The starting design is a 118-residue nanobody modelled against 3-oxoacyl-ACP reductase from Lactobacillales. All structures and changes in binding described here are computational predictions, not experimental observations.

Target sequence: MSQTYTVITGASSGIGQAFAYKMASEGRNIIINGRNKKRLDETKKQAKELGAGQVLAYTADLVTGDEAEKFAQYCFDKGQIENFVHCLGFGDFSTISDQAYTQIAKLTHTNLLLTMFLSKRFAAGMLHQDTKANNITLIASVAGLIQTPKSAVYAASKAGVHAFANGLRQDLWSTKIKVTCILPGPVDTAFFDIADKDGSYFKNVQSFATTPEIVADKMATAIERGQFEVVVPFYYDIMNRLMRLAPSLAYRLIHMTYEKGQFRD

Starting nanobody: QVQLQESGGGLVQAGGSLRLSCAASGYTIIFLNMGWYRQAPGKEREFVAAINPVGITNYADSVKGRFTISRDNAKNTVYLQMNSLKPEDTAVYYCAALNVFDNRLRYWGQGTQVTVSS

Modelled complex:
């Protein structure tokens, strides 16, 4: 009996962890990856408690192409891979003058190069399987659409992921593999620190806030429907479209929303 | 820095109306989520209403249908129209702002008192 898995990288925290919990609550088999064994084991434990099928944990920091290849081979050795959901990445929000070459290289490598390699590798493996349909889901960012102070390298890496997802979709167009790109805004858990006595804020928060849970819910829907691209919350897509009409004015206004001295910080 | 100044509070009879204003200075509100919170004596601060940069609104269930939030980007001001006021609406009302691109950039006003008498 061949097991069918959803593979989730970056599952130790944030969006990846929330998505692992979403898949667990649906009773799915998952393979989760993260760099921190303790946190990944916590995700595994909670996923089992939520009703997951098989939960396989692979602790590794996927820094090299060799480590990424070993992870991919491990996944395909366990069974058939229905979905590859890549949530590995990090932000570094410093002014460009404060970012050394090694910091720029690390952020670009982790967010963009590894994403491209793993996507290529999982697509190749999926095409050799007898699965009827597959999905690759990649996490870009609103920062790749609309750039702000202290985000230049991060924004560039996420713009690269967004462009790569679209190019990969073209390459895979006639195959069984669908490519979904998720563009979340900043995760804003601080807006939820204030008491919500009647629960009304949380019922309607999806239009204003970006939380790991909201993103995970949107991701699950997007994969099920085969959607190309989802911006979370959607109003960032509206803002980006309006900004493209007059970009010089838009970026001037964005800058006026920020405190003086942010470049030096 | 963004500085938020509320006005328009006061004493009003139950069933009456008030309009709160929140004027921002120092920075434009165009790319800020703007909102109103309130705090009654002895209670925790609670959400009332919010409006994002494109005009989409959200309200606490306790105020839906009675309160309306709006923004005027040209005047750099956010409003809360409060109709059909009840004694339980009595609180200090705070204007709040959140940068939509950077969740570390958030601002509070000093608050304005609203008192609803029976």
């Amino acid at each position: 009996m061949s097991q069918t898995y959803t593979v989730i990288t970056g599952a130790s925290s944030g969006i990846g962890q929330a998505f692992a919990y979403k898949m667990a609550s649906e009773g799915r088999n998952i393979i989760i990856n993260g760099r921190n064994k303790k946190r990944l084991d916590e995700t595994k434990k909670q996923a089992k408690e939520l009703g997951a099928g098989q939960v396989l944990a692979y602790t590794a920091d996927l820094v090299t192409g060799d480590e990424a290849e070993k992870f991919a081979q491990y996944c395909f050795d366990k069974g058939q891979i229905e979905n590859f959901v890549h949530c590995l990445g990090f932000g570094d929000f410093s002014t460009i003058s404060d970012q050394a070459y090694t910091q720029i290289a690390k952020l670009t490598h982790t967010n963009l190069l590894l994403t491209m390699f793993l996507s290529k590798r999982f697509a190749a493996g999926m095409l050799h399987q007898d699965t009827k349909a597959n999905n690759i889901t990649l996490i870009a960012s609103v920062a790749g659409l609309i750039q702000t102070p202290k985000s230049a390298v991060y924004a560039a890496s996420k713009a690269g992921v967004h462009a790569f997802a679209n190019g990969l979709r073209q390459d895979l167009w006639s195959t069984k593999i669908k490519v979904t790109c998720i563009l979340p805004g900043p995760v804003d858990t601080a807006f939820f620190d204030i008491a919500d006595k009647d629960g009304s804020y949380f019922k309607n928060v999806q239009s204003f806030a970006t939380t790991p849970e909201i993103v995970a819910d949107k991701m699950a829907t997007a994969i099920e429907r085969g959607q190309f691209e989802v911006v979370v919350p959607f109003y960032y897509d509206i803002m980006n479209r309006l900004m493209r009409l007059a970009p010089s004015l838009a970026y001037r206004l964005i800058h006026m929303t920020y405190e003086k001295g942010q470049f030096r910080d | 820095q963004v500085q938020l100044q509320e006005s328009g509070g006061g004493l009003v009879q139950a069933g009456g109306s008030l309009r709160l204003s929140c004027a921002a200075s120092g920075y434009t509100i165009i790319f800020l989520n703007m909102g109103w919170y309130r705090q009654a004596p002895g209670k925790e601060r609670e959400f009332v209403a919010a409006i994002n940069p494109v005009g989409i609104t959200n309200y606490a269930d306790s105020v839906k249908g009675r309160f309306t939030i709006s923004r005027d980007n040209a005047k750099n001001t956010v409003y809360l129209q409060m109709n059909s006021l009840k004694p339980e609406d009595t609180a200090v009302y705070y204007c709040a702002a959140l940068n939509v691109f950077d969740n570390r950039l958030r601002y509070w006003g000093q608050g304005t008192q609203v008192t609803v008498s029976s």

Residues are numbered sequentially along each chain, not by an antibody scheme. The nanobody's CDR1 lies along a target helix, with Phe31 against the target's Met239, Met243, Leu253, Ile254 and Thr257. CDR2 rests on the target around Phe208 and Tyr235, while CDR3 reaches Ile146, Thr148, Tyr236 and Tyr258. Framework side chains meet the target between Phe191 and Tyr201. Each mutant is made from the best design so far, the incumbent, and compared with it.

## Mutant 1: R106D

R106D, in CDR3, is predicted to diminish binding sharply. Arg106 packs against the target's Ala190, and with a short, negative aspartate in its place no reliable pose emerges. That small contact does not explain so large an effect. The starting design remains the incumbent.

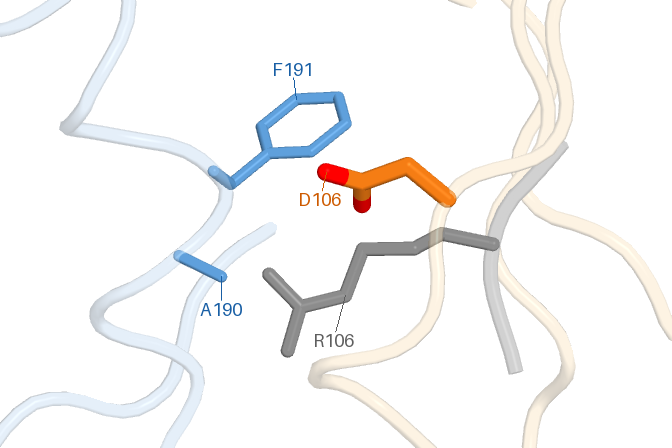
R106D laid onto the earlier pose, with the old side chain gray, the new one orange and the target's Ala190 and Phe191 blue. In every panel, a dashed line is a polar contact in that particular model; the text goes by what most predictions agree on, which may be fewer bonds.

## Mutant 2: L32Y

The CDR1 substitution L32Y comes out ahead in the prediction. Leu32 packs against the target's Thr257; tyrosine keeps that contact and adds a hydrogen bond to the threonine's backbone. Elsewhere, the binder's Asn33 and Ala50 gain the target's Phe192, and Asn99 hydrogen-bonds to Thr257, though Tyr27 and Arg106 lose contacts. A flat, polar ring may suit this spot better than a branched aliphatic chain. This mutant becomes the incumbent.

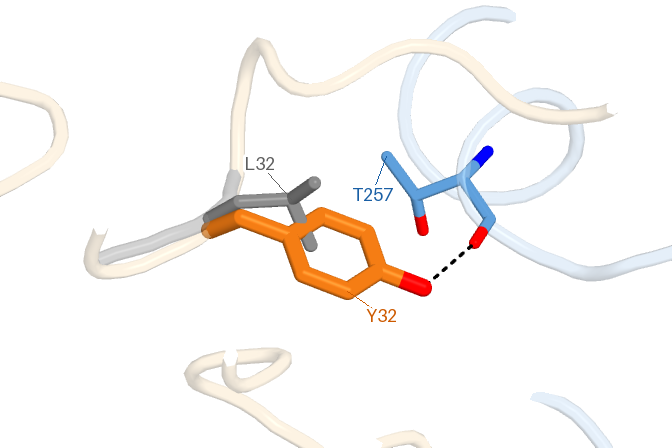
L32Y beside the target's Thr257.

## Mutant 3: Y107V

Y107V, at the end of CDR3, is predicted to be harmful. Tyr107 only grazes the target's Glu259, and valine makes no lasting contact. The binder also loses interactions with the target's Phe191 and Phe192, so the ring may matter indirectly, by supporting the loop. Tyr107 stays.

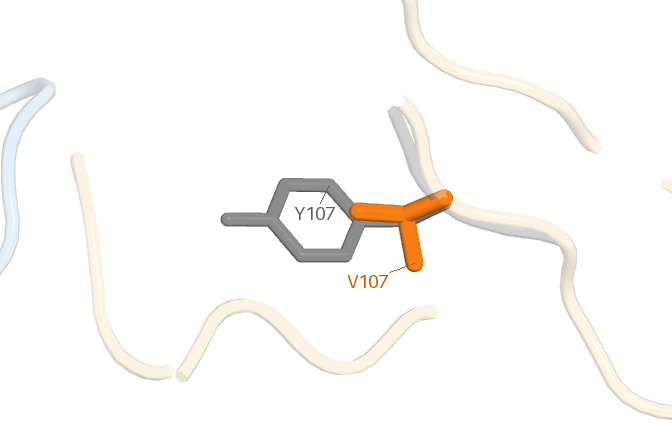
Y107V, with the old binder laid onto the new pose and no target residue near enough to draw.

## Mutant 4: V54G

With V54G in CDR2, the mutant falls far behind in the prediction. Val54 sits against Tyr235 and Ile238 on a target helix, whereas the glycine mutant cannot be placed with confidence. Removing the side chain probably both uncovers a hydrophobic patch and loosens the loop. Valine is retained.

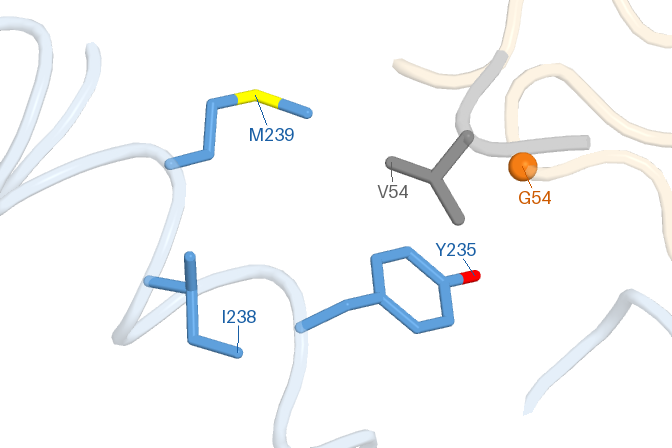
V54G near the target's Tyr235, Ile238 and Met239.

## Mutant 5: N103V

N103V, in CDR3, is predicted to be harmless, with no clear gain. Asn103 hydrogen-bonds to the backbone of the target's Val187 and packs on Asp188; valine keeps only the packing. Meanwhile, the binder's Glu44 gains a salt bridge to the target's Lys197, and contacts with Phe192 lapse. The hydrogen bond appears dispensable, or its loss is offset. The incumbent stands.

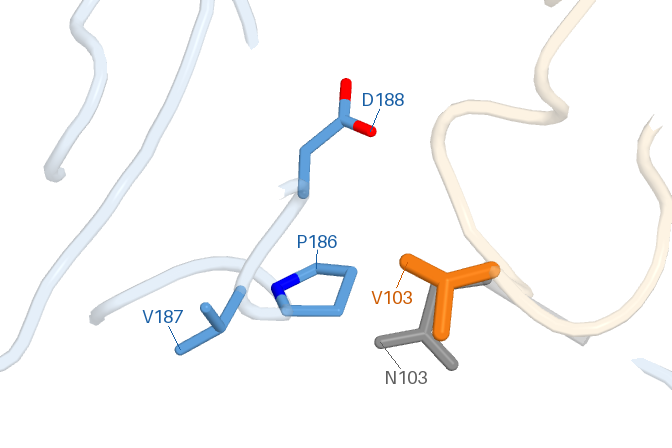
N103V beside the target's Pro186, Val187 and Asp188.

## Mutant 6: Y32H

Y32H leaves predicted binding about the same. Histidine still packs on the target's Thr257 but lacks tyrosine's hydrogen bond to its backbone, and the binder's Asn33 loses one to the target's Tyr235. This suggests that tyrosine's advantage over leucine owes more to the ring than to the hydroxyl. Tyr32 is kept.

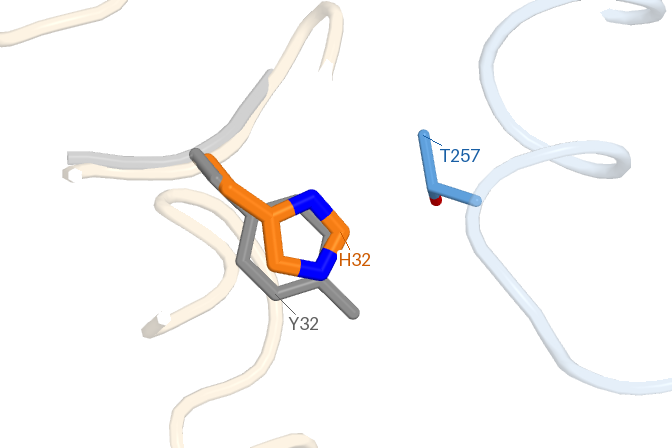
Y32H against the target's Thr257.

## Mutant 7: F101I

The prediction puts F101I, in CDR3, behind the incumbent. Phe101 spans the target's Ile146, Thr148, Tyr236, Met239 and Ile254. Isoleucine is also hydrophobic, but no longer reaches Tyr236 or Met239. The binder's Arg104 gains a hydrogen bond to the backbone of the target's Pro149, while Asn33 and Ala50 lose contacts. The pocket seems to need the breadth of a ring, and Phe101 remains.

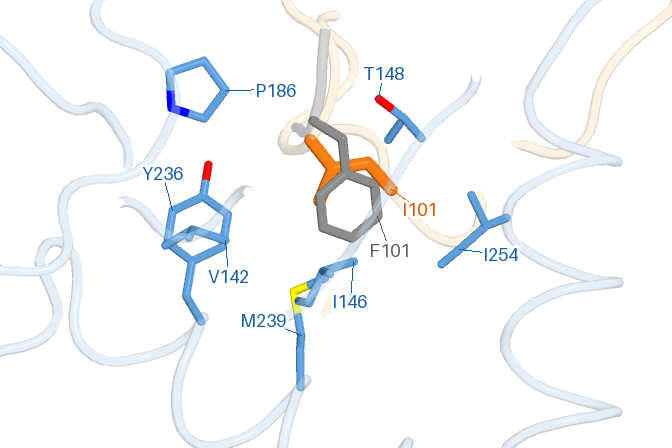
F101I among the target's Ile146, Thr148, Tyr236, Met239 and Ile254.

## Mutant 8: R104D

R104D, also in CDR3, is predicted to be very harmful. Arg104 merely brushes the target's Phe93 and Lys150, yet the mutant has no dependable pose. These contacts do not account for the result, although reversing a charge two residues from the binder's Asp102 could disturb the loop. The substitution is dropped.

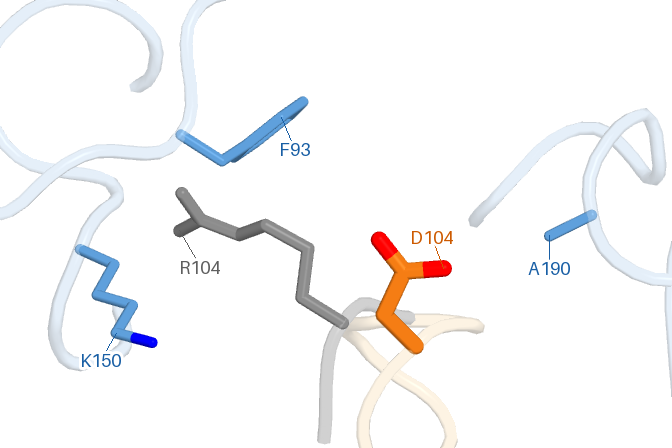
R104D near the target's Phe93, Lys150 and Ala190.

## Mutant 9: N52Y

In CDR2, N52Y is predicted to diminish binding greatly. Asn52 packs against the target's Phe208 and Tyr235, but tyrosine touches only Tyr235. The binder shifts, and its Thr28 loses contact with the target's Met256 and Thr257. The ring is perhaps too bulky for the space the small amide occupies. The incumbent is unchanged.

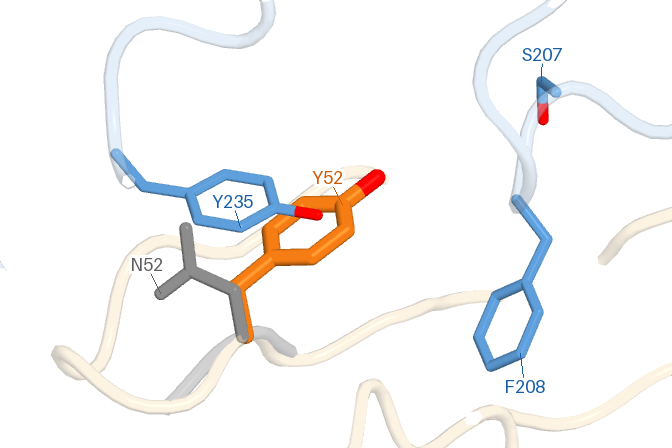
N52Y near the target's Ser207, Phe208 and Tyr235, with the old binder laid onto the new pose.

## Mutant 10: N52D

N52D comes out behind in the prediction, though less so than N52Y. Aspartate likewise keeps the target's Tyr235 and loses Phe208. The pose shifts, bringing the binder's Asn33 and Leu98 to Phe208 and giving up contacts with the target's Phe191 and Phe192. Since aspartate is close to asparagine in size, its charge may be the difficulty between these aromatic rings. Asn52 stays.

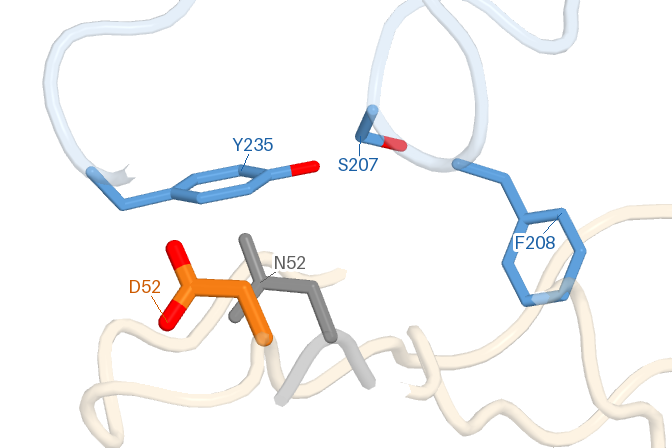
N52D beside the target's Ser207, Phe208 and Tyr235.

## Mutant 11: L98P

A large loss of binding is predicted for L98P, at the base of CDR3. Leu98 packs on the target's Asp188 and Phe191; with proline, the placement of the binder becomes uncertain. Proline lacks a backbone NH and restricts the chain's angles, so it may distort the loop as well as remove packing. Leucine is kept.

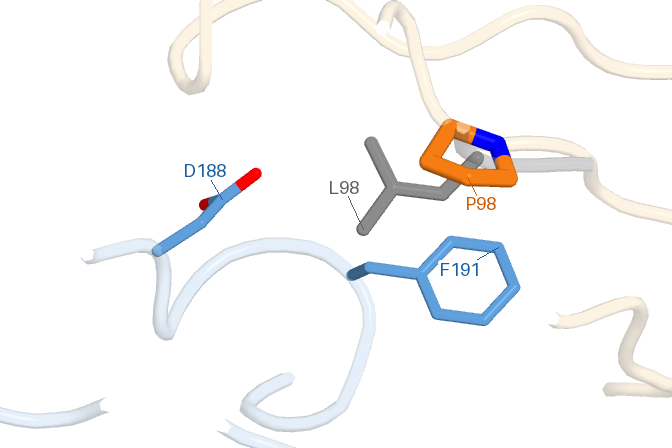
L98P laid onto the earlier pose, near the target's Asp188 and Phe191.

## Mutant 12: R106D

R106D, now made alongside Tyr32, is predicted to boost binding. In the incumbent, Arg106 forms a salt bridge with the target's Asp188, whereas aspartate has no stable partner. The binder settles into a different pose: its Thr28 leaves the target's Met256 and Thr257, its Glu44 forms a salt bridge with Lys203, and its Arg45 packs on Phe202.

The gain probably comes from this rearrangement, since Asp106 itself adds no contact. The same substitution fared very badly alongside Leu32, so its effect depends on the background. The mutant carrying L32Y and R106D becomes the incumbent.

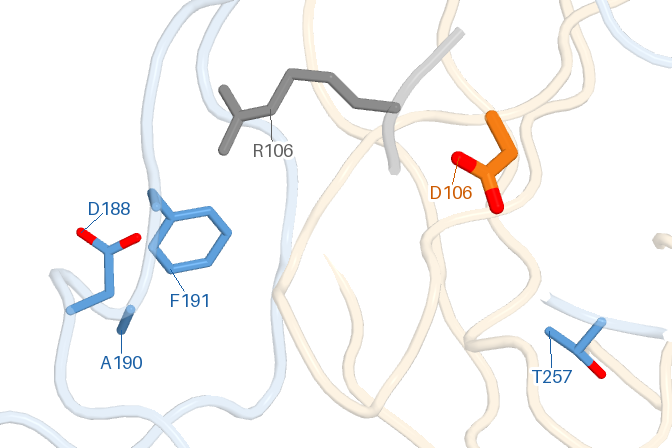
R106D with the target's Asp188, Ala190, Phe191 and Thr257.

## Mutant 13: N58L

N58L, in CDR2, is predicted to diminish binding. Asn58 rests on the target's Phe208, while leucine meets Asn204 instead. The pose shifts, restoring CDR1 contacts with the target's Met256 and Thr257 but breaking the framework's contacts with Phe202 and Lys203. The small polar side chain may help hold the incumbent's orientation, and it is retained.

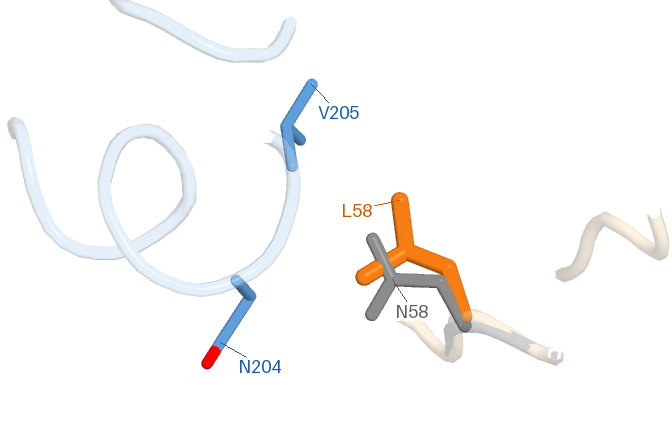
N58L near the target's Asn204 and Val205, with the old binder laid onto the new pose.

## Mutant 14: F31Y

The CDR1 substitution F31Y comes out far behind in the prediction. Phe31 nestles among the target's Met239, Met243, Leu253 and Ile254, and the tyrosine mutant finds no convincing pose. The only addition is a hydroxyl, which probably has neither room nor a hydrogen-bond partner among these nonpolar side chains. Phe31 remains.

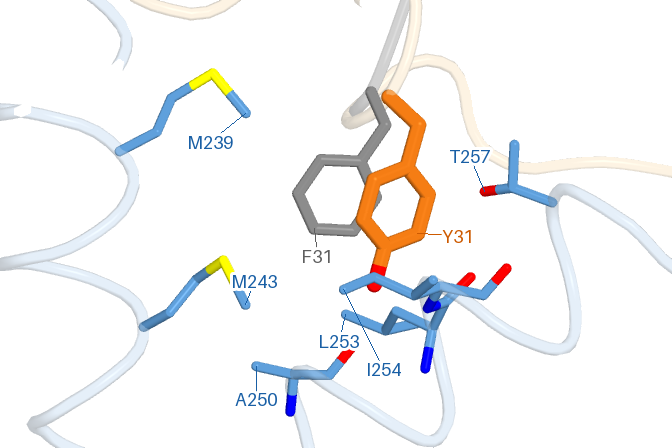
F31Y laid onto the earlier pose, among the target's Met239, Met243, Leu253 and Ile254.

## Mutant 15: D106Y

D106Y is predicted to be strongly harmful. Asp106 has no persistent contact, whereas tyrosine packs on the target's Tyr258. The pose shifts, however. Despite new hydrogen bonds from CDR3, the binder's Phe31 loses the target's Met239 and Ile254, and Glu44 loses its salt bridge to Lys203. The new contacts apparently cost more valuable ones, and Asp106 stays.

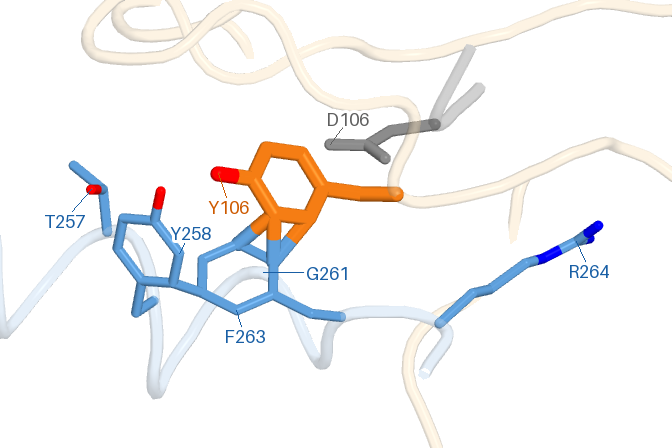
D106Y near the target's Thr257, Tyr258, Gly261 and Phe263.

## Mutant 16: V100F

V100F, in CDR3, is predicted to be helpful. In the incumbent, Val100 contributes only a hydrogen bond from its backbone to the target's Tyr236. Phenylalanine preserves this and packs against Tyr235, Tyr236 and Met239, probably covering hydrophobic surface that valine is too short to reach. The binder's Val54 and Ile56 gain contacts on the same helix as Asn52 loses one, and Tyr107 hydrogen-bonds to the backbone of the target's Lys260. This mutant becomes the incumbent.

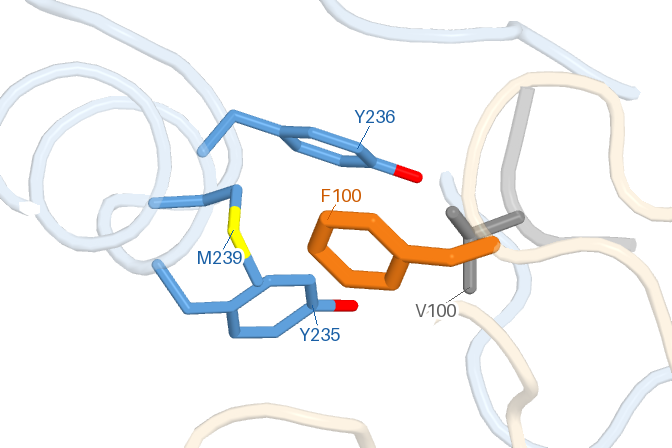
V100F against the target's Tyr235, Tyr236 and Met239.

## Mutant 17: D106H

With D106H, predicted binding drops steeply. Asp106 now packs against the target's Gly261, but histidine keeps no regular contact. The binder's Tyr107 loses its hydrogen bond to the target's Lys260, and Val54 loses Tyr235. Together with D106Y, this suggests that a ring fits poorly here or that the negative charge matters in this pose. The incumbent stands.

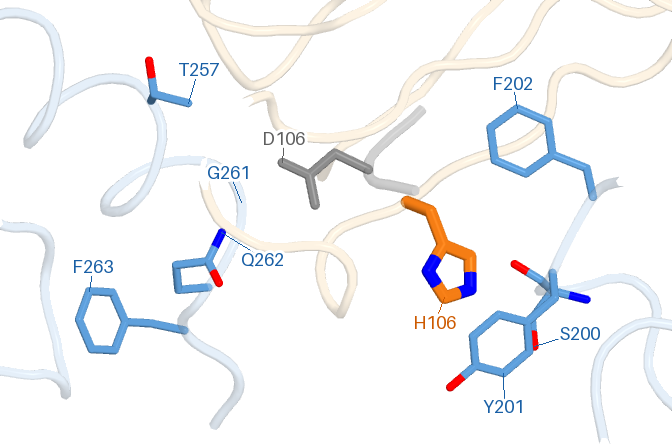
D106H with the target's Phe202, Thr257, Gly261 and Phe263.

## The resulting design

The best design carries L32Y, R106D and V100F. It comes out far ahead of the start in the prediction, and its interface is modelled with confidence.

Final nanobody: QVQLQESGGGLVQAGGSLRLSCAASGYTIIFYNMGWYRQAPGKEREFVAAINPVGITNYADSVKGRFTISRDNAKNTVYLQMNSLKPEDTAVYYCAALNFFDNRLDYWGQGTQVTVSS

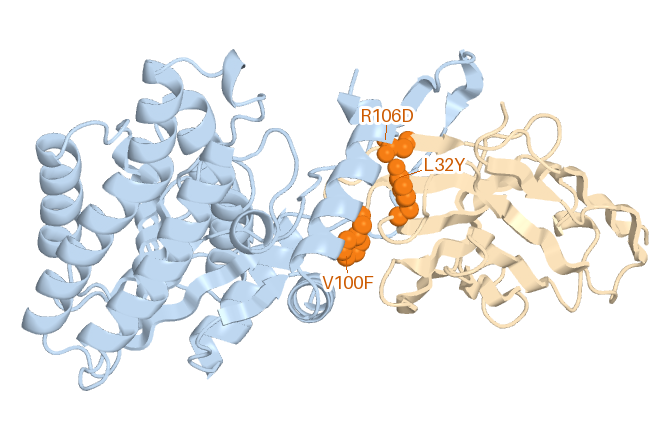
The whole final complex, with the target pale blue, the binder pale orange and the side chains that differ from the start as orange spheres.

## What the target wants

The predictions favor a binder that covers the target's hydrophobic helical surface with well-fitted nonpolar side chains. Phenylalanine suits binder position 31, against Met239, Leu253 and Ile254; position 100, against Tyr235, Tyr236 and Met239; and position 101, against Ile146, Thr148 and Ile254. Val54 extends this cover to the target's Ile238. At position 32, beside the target's Thr257, a polar ring is favored, with tyrosine and histidine about equal.

Around the target's Phe208, the predictions prefer small, neutral asparagines at binder positions 52 and 58. Aspartate is favored at 106 once Tyr32 is present, in a pose that brings the binder's Glu44 to the target's Lys203 and its Arg45 to Asp196 and Phe202. Leu98, Arg104 and Tyr107 are best kept, while position 103 tolerated valine in the earlier pose.

The changes to avoid, by these predictions, are a hydroxyl on the ring at 31, smaller side chains at 54, 101 or 107, bulk or negative charge at 52, leucine at 58, proline at 98, aspartate at 104, and tyrosine or histidine at 106. Because this binder can shift on the target, each substitution needs judging by its effect on the whole interface and in the background where it will be used.